The surface that the binder covers on its target, a bacterial mRNA interferase, is made of β-strands and neighbouring loops, and mixes hydrophobic side chains, charges and exposed backbone. The binder is a 122-residue nanobody, numbered sequentially along its chain.

Target sequence: MHIKRGHLYIVDFNPRVRTKPGKLRPALVVQSNLVNEAGYPSTIVIPTTSKLIDDPGILRYRLPKGTGALDCDSDLLLGQLIAVANESFSKELGALPESAIEEIERRIKTILSL

Starting nanobody: QVQLVESGGGSVQPGESLRLSCQASGRISSMNIMAWYRQAPGKQRELVARIFSSGGTSYGDSAWGRFTISRDNTRNTVYLQMTSLNVEDTAVYYCNGESIRIGDDYTGTDYWGRGTQVTVSS

Backbone model:
């Protein structure tokens, strides 16, 4: 599977962070394609949740239903960047619009003080 | 419940084109992902192309630049336009459709056609 920055995938999150067993969730790849194409064995992603909240501030970005293959509104959890093994990736769900990627990048820079 | 029927396969010479069609018994607008896969003898099944409900597409390595996936919701059909065919494209081509739900946990249902043979030989 070719893993591409700016695309959503179904990812099996594992219990490396001492949480419950991994769940299959959409996640956005934010790792550079330079690294992806070099065959690095893990990929940095941002997970999503369908459990929306009011007034989420900078830490969440809304993905409307119909983004790629999404069947419901979801939020990207921008404060929860995580590296996952490439074997945890399965189905590609499609790309985000370029305008969404630009806003997400701006928020990540703020969150990480870059 | 959903049946997918491929057509348009056949024998062609290298450099020629074919258009495959996949007719669905249910509405393809209810499918989040439609795809073409292929399997050559002795090889694993591989992705050729996907089309998402957003209208976006993605392609497998072997298809990049030569094949185009499209869908027509009015005719309830998914197409694969194949150009510049070579002998390595010889395979059974399968239509695939997926109805997925993404909530607290991912669930999905796959539907597969029976396949259509494409043979490229001189």
């Amino acid at each position: 599977m070719h893993i591409k920055r700016g695309h959503l995938y179904i990812v099996d999150f594992n219990p490396r962070v001492r949480t419950k067993p991994g769940k299959l969730r959409p996640a956005l790849v934010v790792q550079s394609n330079l690294v992806n194409e070099a065959g690095y064995p893990s990929t940095i992603v941002i997970p999503t949740t369908s459990k929306l909240i009011d007034d989420p501030g900078i830490l969440r970005y809304r993905l409307p239903k119909g983004t790629g293959a999404l069947d419901c509104d979801s939020d990207l959890l921008l404060g929860q960047l995580i590296a996952v093994a490439n074997e945890s990736f399965s189905k590609e769900l499609g790309a985000l619009p370029e305008s969404a990627i630009e806003e997400i990048e701006r928020r990540i820079k703020t969150i990480l003080s870059l | 419940q959903v049946q997918l029927v491929e057509s348009g396969g056949g024998s062609v010479q290298p450099g020629e084109s074919l258009r495959l069609s996949c007719q669905a018994s249910g509405r393809i607008s209810s499918m989040n992902i439609m795809a073409w896969y292929r399997q050559a003898p002795g090889k694993q099944r591989e992705l050729v192309a996907r089309i998402f409900s957003s209208g976006g597409t993605s392609y497998g390595d072997s298809a990049w630049g030569r094949f185009t996936i499209s869908r027509d919701n009015t005719r309830n059909t998914v197409y694969l336009q194949m150009t510049s065919l070579n002998v390595e494209d010889t395979a059974v081509y399968y239509c695939n459709g997926e109805s997925i739900r993404i909530g607290d946990d991912y669930t999905g249902t796959d539907y597969w056609g029976r396949g259509t043979q494409v043979t490229v030989s001189s």

The nanobody's CDR1 and CDR2 loops meet the target around Gly68, Ala69 and the strand from Lys91 to Gly94, while CDR3 reaches Ile10, Leu24, Pro26, Leu70, Asp71 and Lys91. Each step mutates the template, the best nanobody so far, and is compared with it. All structures and binding effects are computed estimates that await experimental confirmation.

## Step 1: Ser54 and Ser58

CDR2 receives proline in place of Ser54, whose backbone hydrogen-bonds to target Gly68, and alanine in place of Ser58, which hydrogen-bonds to target Glu92. The predicted consequence is greatly weakened binding, with no reliable pose. Proline lacks a backbone NH and alanine a hydroxyl, so either could forfeit a bond.

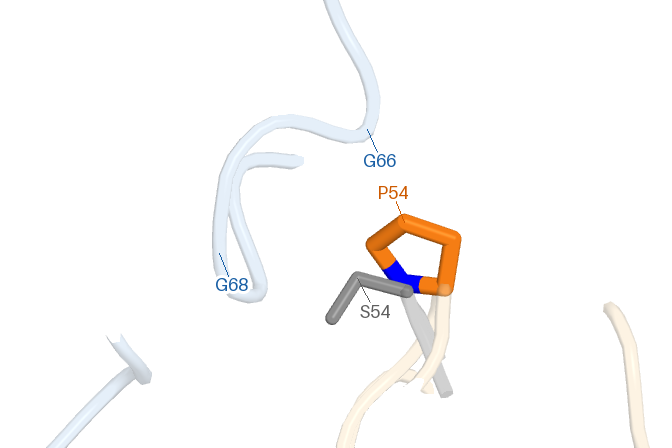
Proline in place of Ser54 near Gly66 and Gly68, with the old side chain gray, the new orange and target residues blue. Throughout, dashed lines are the polar contacts of just the one model drawn; the discussion ignores those that don't recur across predictions.

## Step 2: Arg50 and Gly103

Glutamate goes in place of both Arg50, CDR2's salt-bridge partner for target Glu92, and Gly103, which grazes target Ser50 from CDR3. The variant is predicted to bind far less tightly than the template, and its placement is uncertain. Repulsion from Glu92 is plausible, though the second mutation may contribute.

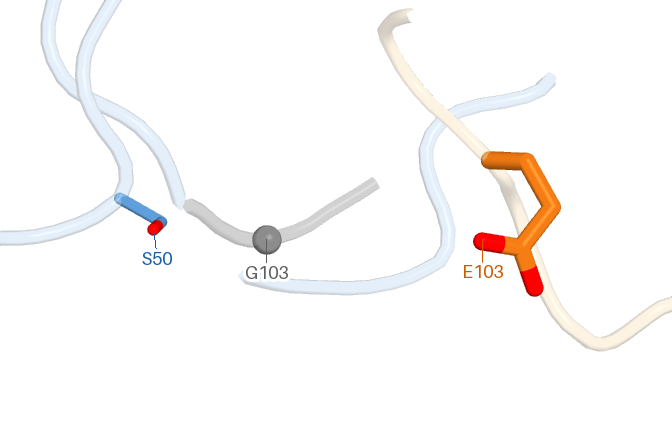
Glutamate in place of Gly103 near target Ser50, overlaid on the template pose.

## Step 3: Phe52 and Asp104

Leucine in place of Phe52, which rests on target Glu92, Leu93 and Gly94, accompanies asparagine in place of Asp104, which skirts target Lys23, Arg25, Ser50 and Lys51. The pair sharply weakens predicted binding, leaving no dependable pose. Losing either the flat ring or a negative charge near basic residues could be responsible.

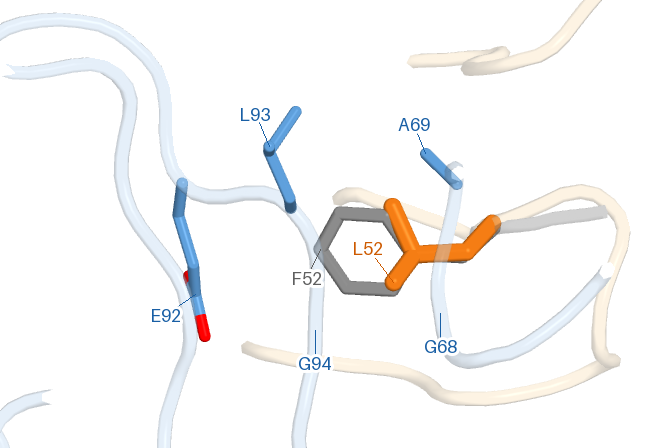
Leucine in place of Phe52 near target Glu92, Leu93 and Gly94, overlaid on the template pose.

## Step 4: Glu98 and Asp105

Consider two CDR3 mutations: valine in place of Glu98, which lies against target Lys91 in a salt bridge, and isoleucine in place of Asp105, which brushes target Leu24. Predicted binding worsens greatly, and the complex is poorly defined. Valine cannot pair with lysine's charge, but its share of the loss is unknown.

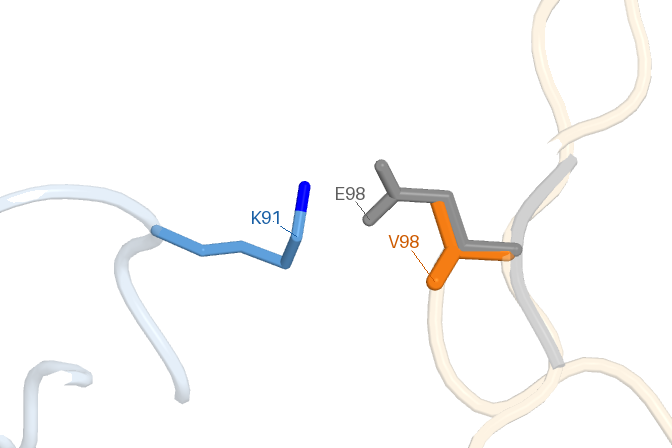
Valine in place of Glu98 near target Lys91, overlaid on the template pose.

## Step 5: Phe52 and Ser53

If the binder takes valine in place of Phe52, on target Glu92 to Gly94, and leucine in place of Ser53, which hydrogen-bonds to target Gly68's backbone, binding is expected to fall steeply. No convincing pose emerges. Valine may cover too little of the strand, and leucine has no hydroxyl.

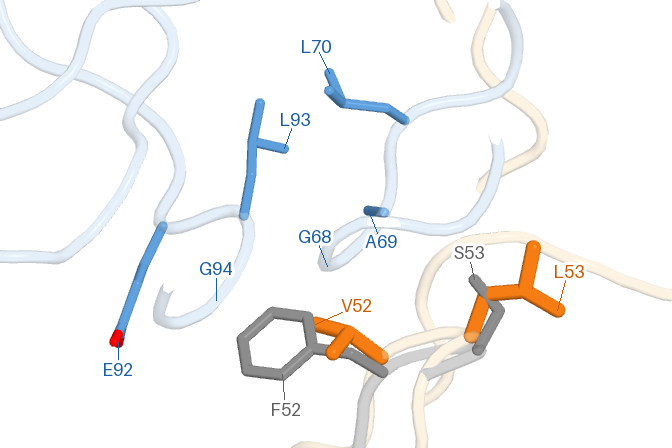
Valine in place of Phe52 and leucine in place of Ser53, near target Gly68 to Leu70 and Glu92 to Gly94.

## Step 6: Glu98

Aspartate in place of Glu98 shortens the side chain paired with target Lys91. Predicted binding is far looser than the template's, with no trustworthy pose. Since the charge is retained, glutamate's reach probably matters.

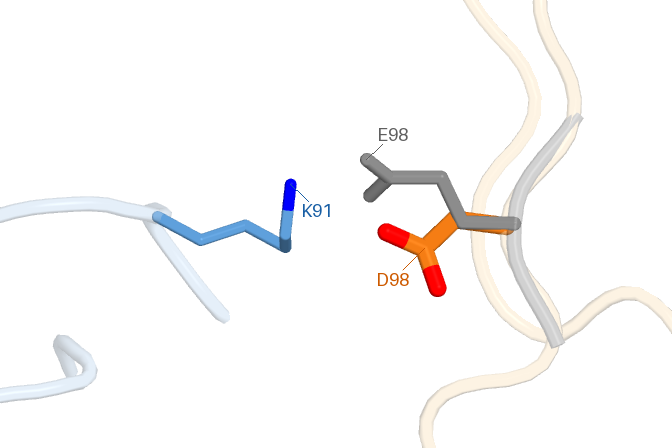
Aspartate in place of Glu98 near target Lys91, overlaid on the template pose.

## Step 7: Tyr106

Arginine in place of Tyr106 replaces a CDR3 ring that sits against target Ile10, Leu24 and Lys91. The computed consequence is much weaker binding and an unsettled pose. A positive charge probably suits neither the hydrophobic patch nor the lysine.

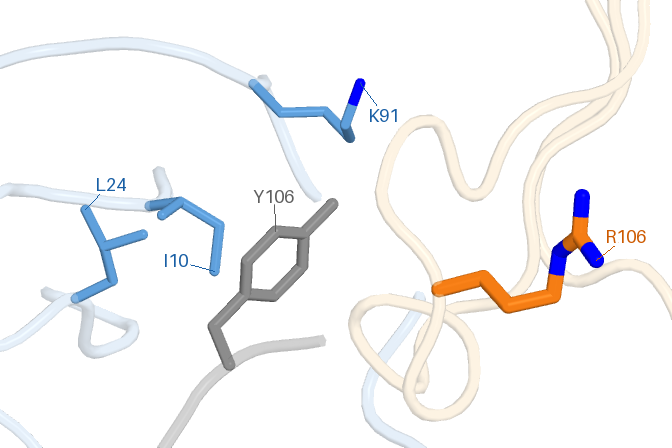
Arginine in place of Tyr106 near target Ile10, Leu24 and Lys91, overlaid on the template pose.

## Step 8: Phe52 and Arg101

Tyrosine in place of Phe52, on target Glu92 to Gly94, joins glutamine in place of CDR3's Arg101, which grazes target Asp71. The modelled complex binds far less tightly and lacks a clear arrangement. The added hydroxyl may fit poorly, or the lost charge may matter.

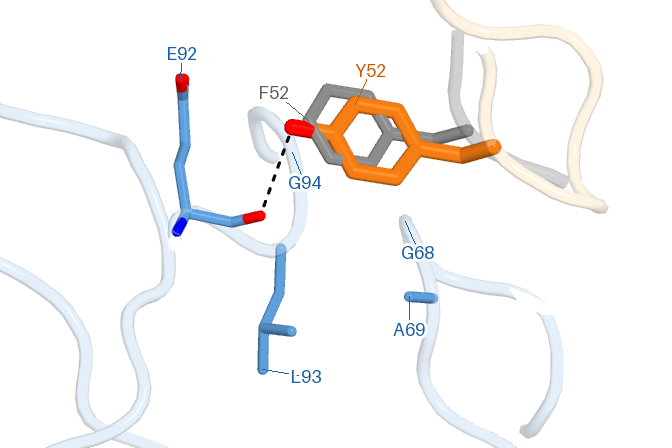
Tyrosine in place of Phe52 near target Gly68, Ala69 and Glu92 to Gly94.

## Step 9: Met31 and Arg101

Phenylalanine in place of CDR1's Met31, which has no stable target contact, accompanies histidine in place of Arg101, at the edge of target Asp71. The pair improves predicted binding and enters the template. His101 hydrogen-bonds to Asp71, while Phe31 makes no lasting contact. The new bond is a plausible cause, although neither mutation is tested alone.

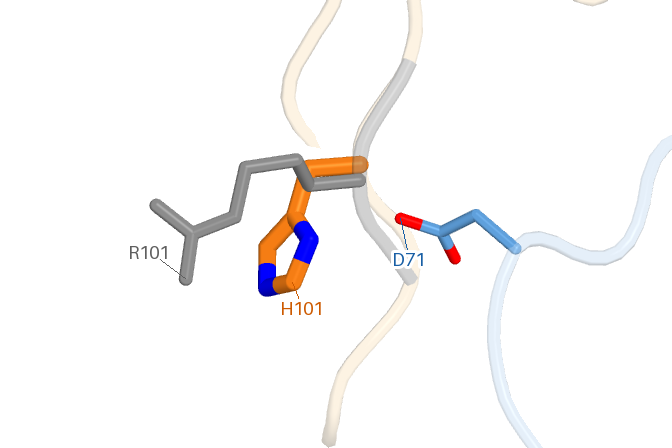
Histidine in place of Arg101 beside target Asp71.

## Step 10: Glu98 and His101

Consider aspartate in place of Glu98, the partner of target Lys91, with arginine in place of His101, the partner of target Asp71. Predicted binding worsens greatly, and no firm pose results. Step 6 suggests that aspartate alone could account for this.

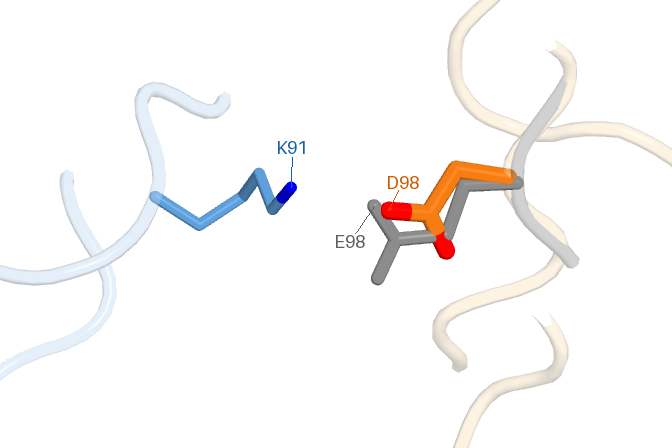
Aspartate in place of Glu98 beside target Lys91, overlaid on the template pose.

## Step 11: Ile102 and Asp105

CDR3's Ile102 contacts target Pro26, Leu70 and Leu93 and bonds through its backbone to Asp71; the binder's Asp105 now hydrogen-bonds to target Leu24's backbone. With lysine in place of Ile102 and tryptophan in place of Asp105, binding is expected to drop sharply. The pose is uncertain, but a partly buried charge or a bulky ring could be costly.

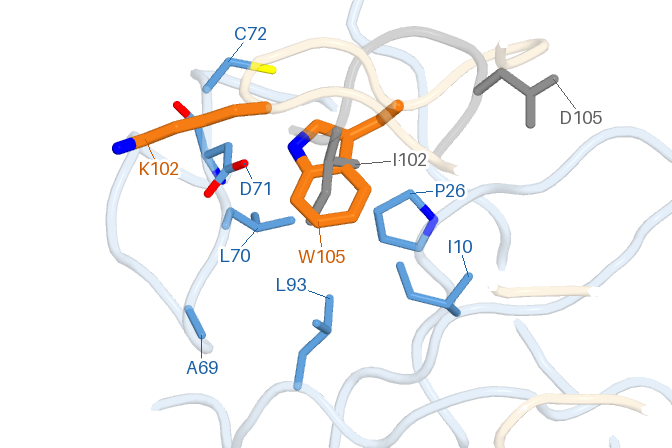
Lysine in place of Ile102 and tryptophan in place of Asp105, with target Ile10, Pro26, Leu70, Asp71 and Leu93.

## Step 12: Ile102

Threonine in place of Ile102 puts a smaller, polar residue among target Pro26, Leu70, Asp71 and Leu93. Predicted binding is tighter, and the variant becomes the template. Thr102 gives up Pro26 and Leu93, retains Leu70 and the backbone bond, and adds hydrogen bonds to Asp71's side chain and backbone. The binder's Asp104 also gains contact with target Arg25 and Thr49. Threonine probably keeps a useful branched shape while its hydroxyl helps seat the loop.

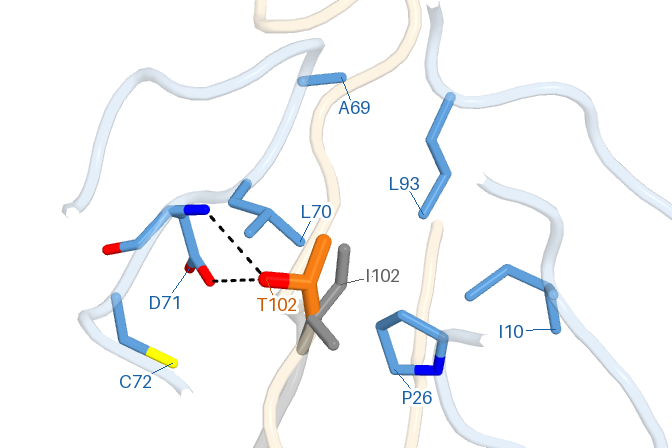
Threonine in place of Ile102 among target Pro26, Leu70, Asp71 and Leu93.

## Step 13: Ser53 and His101

Glycine in place of Ser53 and phenylalanine in place of His101 alter residues hydrogen-bonded to target Gly68 and Asp71, respectively. The predicted consequence is greatly weakened binding. Both replacements only brush their former partners, so either lost bond could explain it.

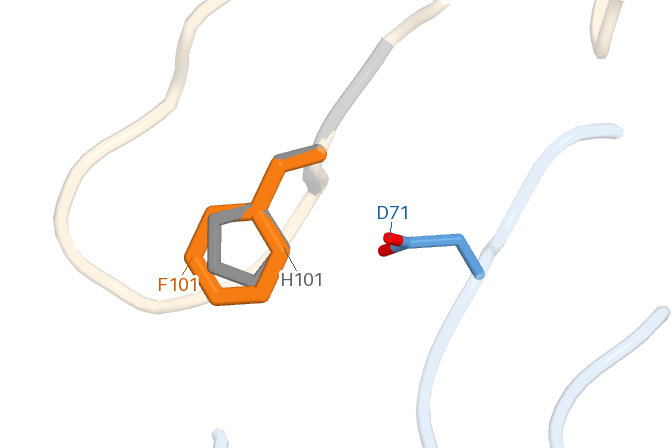
Phenylalanine in place of His101 beside target Asp71.

## Step 14: Ser53 and Gly103

Arginine goes in place of Ser53, bonded to target Gly68, and valine in place of Gly103, which lightly touches target Leu24 to Pro26, Ser50, Asp71 and Cys72. The variant is predicted to bind far less tightly, without a credible pose. Either larger side chain may crowd the interface.

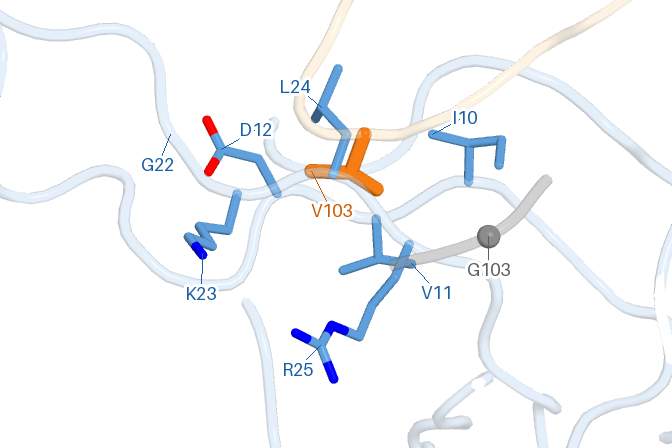
Valine in place of Gly103 near target Ile10 to Asp12 and Gly22 to Arg25, overlaid on the template pose.

## Step 15: Ser99

Lysine in place of Ser99, a CDR3 residue without persistent target contact, has essentially no effect on predicted binding. The lysine also stays clear of the target, which probably explains the tolerance. The template keeps serine.

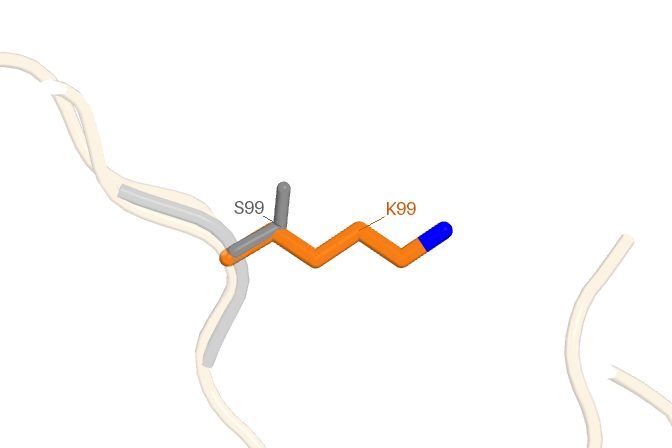
Lysine in place of Ser99, with no target residue close enough to draw.

## Step 16: Asp104

Consider serine in place of Asp104, which by now forms a salt bridge with target Arg25 and hydrogen bonds with Thr49 and Ser50. Predicted binding worsens greatly. The pose shifts, leaving serine only glancing contacts around target Leu24 to Pro26, Asp71 and Cys72. The carboxylate appears to anchor CDR3.

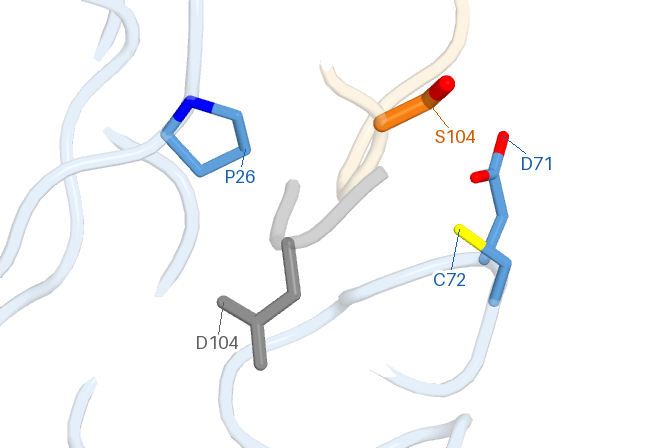
Serine in place of Asp104 near target Pro26, Asp71 and Cys72, with the template overlaid on the variant's pose.

## Step 17: Ser99 and Ile100

If lysine in place of the noncontacting Ser99 is combined with leucine in place of Ile100, which skims target Ala69, Asp71 and Leu93, binding is expected to rise. Both mutations enter the template. Leu100 packs against target Lys91 and the binder's Asn32 against Ala69, although Tyr106 loses a backbone bond to target Leu24. Since lysine alone was neutral, leucine probably supplies the gain, its later branch point perhaps suiting Lys91's hydrocarbon stem.

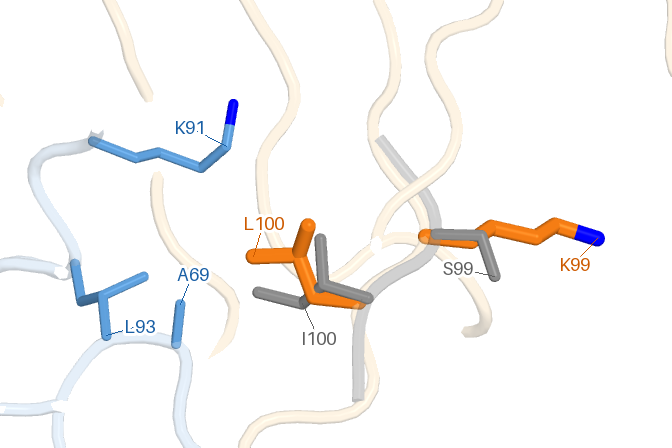
Lysine in place of Ser99 and leucine in place of Ile100, with target Ala69, Lys91 and Leu93.

## Step 18: Glu98

Tyrosine in place of Glu98 sets a ring where the salt bridge to target Lys91 forms. Predicted binding is far looser. Tyr98 still lies against Lys91, the binder's Asp110 takes over the salt bridge, and Tyr106 gains target Arg25 and Pro26. However, the binder's Ser58, Leu100 and His101 lose their respective contacts with Glu92, Lys91 and Asp71, suggesting that glutamate holds the wider interface in register.

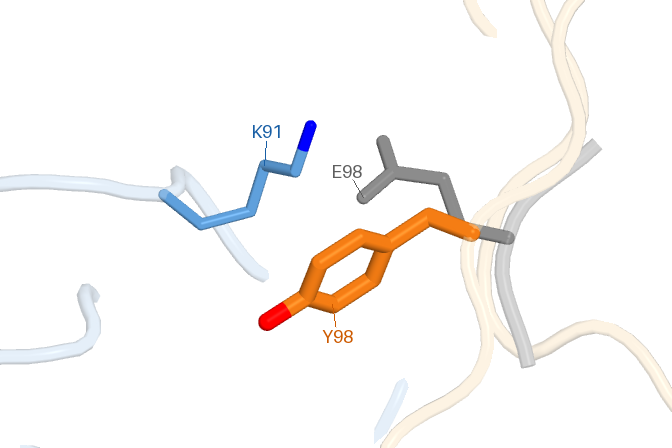
Tyrosine in place of Glu98 beside target Lys91.

## Step 19: Arg50 and Ser58

Histidine in place of Arg50 and threonine in place of Ser58 change both polar partners of target Glu92. The computed consequence is much weaker binding, with no reliable placement. Shorter, mostly uncharged histidine may miss the salt bridge, or threonine's methyl may interfere.

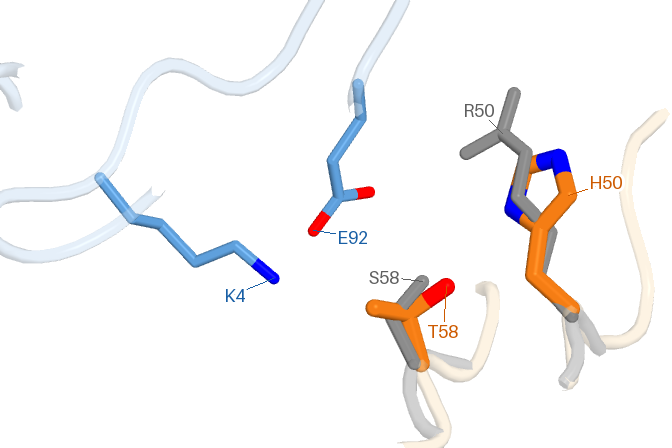
Histidine in place of Arg50 and threonine in place of Ser58 near target Lys4 and Glu92, overlaid on the template pose.

## What the target favors

The best design, from step 17, carries Phe31, Lys99, Leu100, His101 and Thr102. It has a confidently modelled interface and is predicted to bind far better than the starting nanobody.

Final nanobody: QVQLVESGGGSVQPGESLRLSCQASGRISSFNIMAWYRQAPGKQRELVARIFSSGGTSYGDSAWGRFTISRDNTRNTVYLQMTSLNVEDTAVYYCNGEKLHTGDDYTGTDYWGRGTQVTVSS

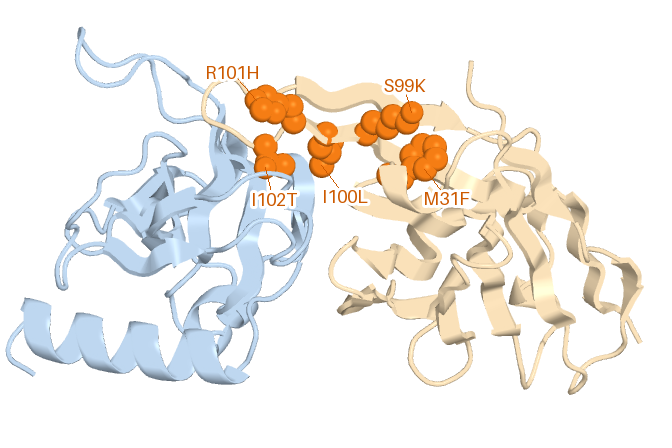
The final complex, with the target pale blue, the binder pale orange and the mutated side chains as orange spheres.

In CDR3, the predictions favor full-length glutamate at 98 and leucine at 100 against target Lys91, threonine at 102 beside Asp71, aspartate at 104 for Arg25, Thr49 and Ser50, and tyrosine at 106 over Ile10 and Leu24. Histidine at 101 also appears to suit Asp71, though its contribution is not isolated.

In CDR1, Asn32 and Ile33 contact target Ala69 but remain untested. In CDR2, the predictions favor keeping Arg50 and Ser58 for target Glu92, Phe52 over the adjoining strand, and serines at 53 and 54 for Gly68's backbone, although this evidence comes entirely from paired mutations.

The clearest changes to avoid are shortening or neutralizing the binder's Glu98, removing the carboxylate at 104 and placing a positive charge at 106. Enlarging Gly103 is also suspect, whereas position 99 tolerates lysine.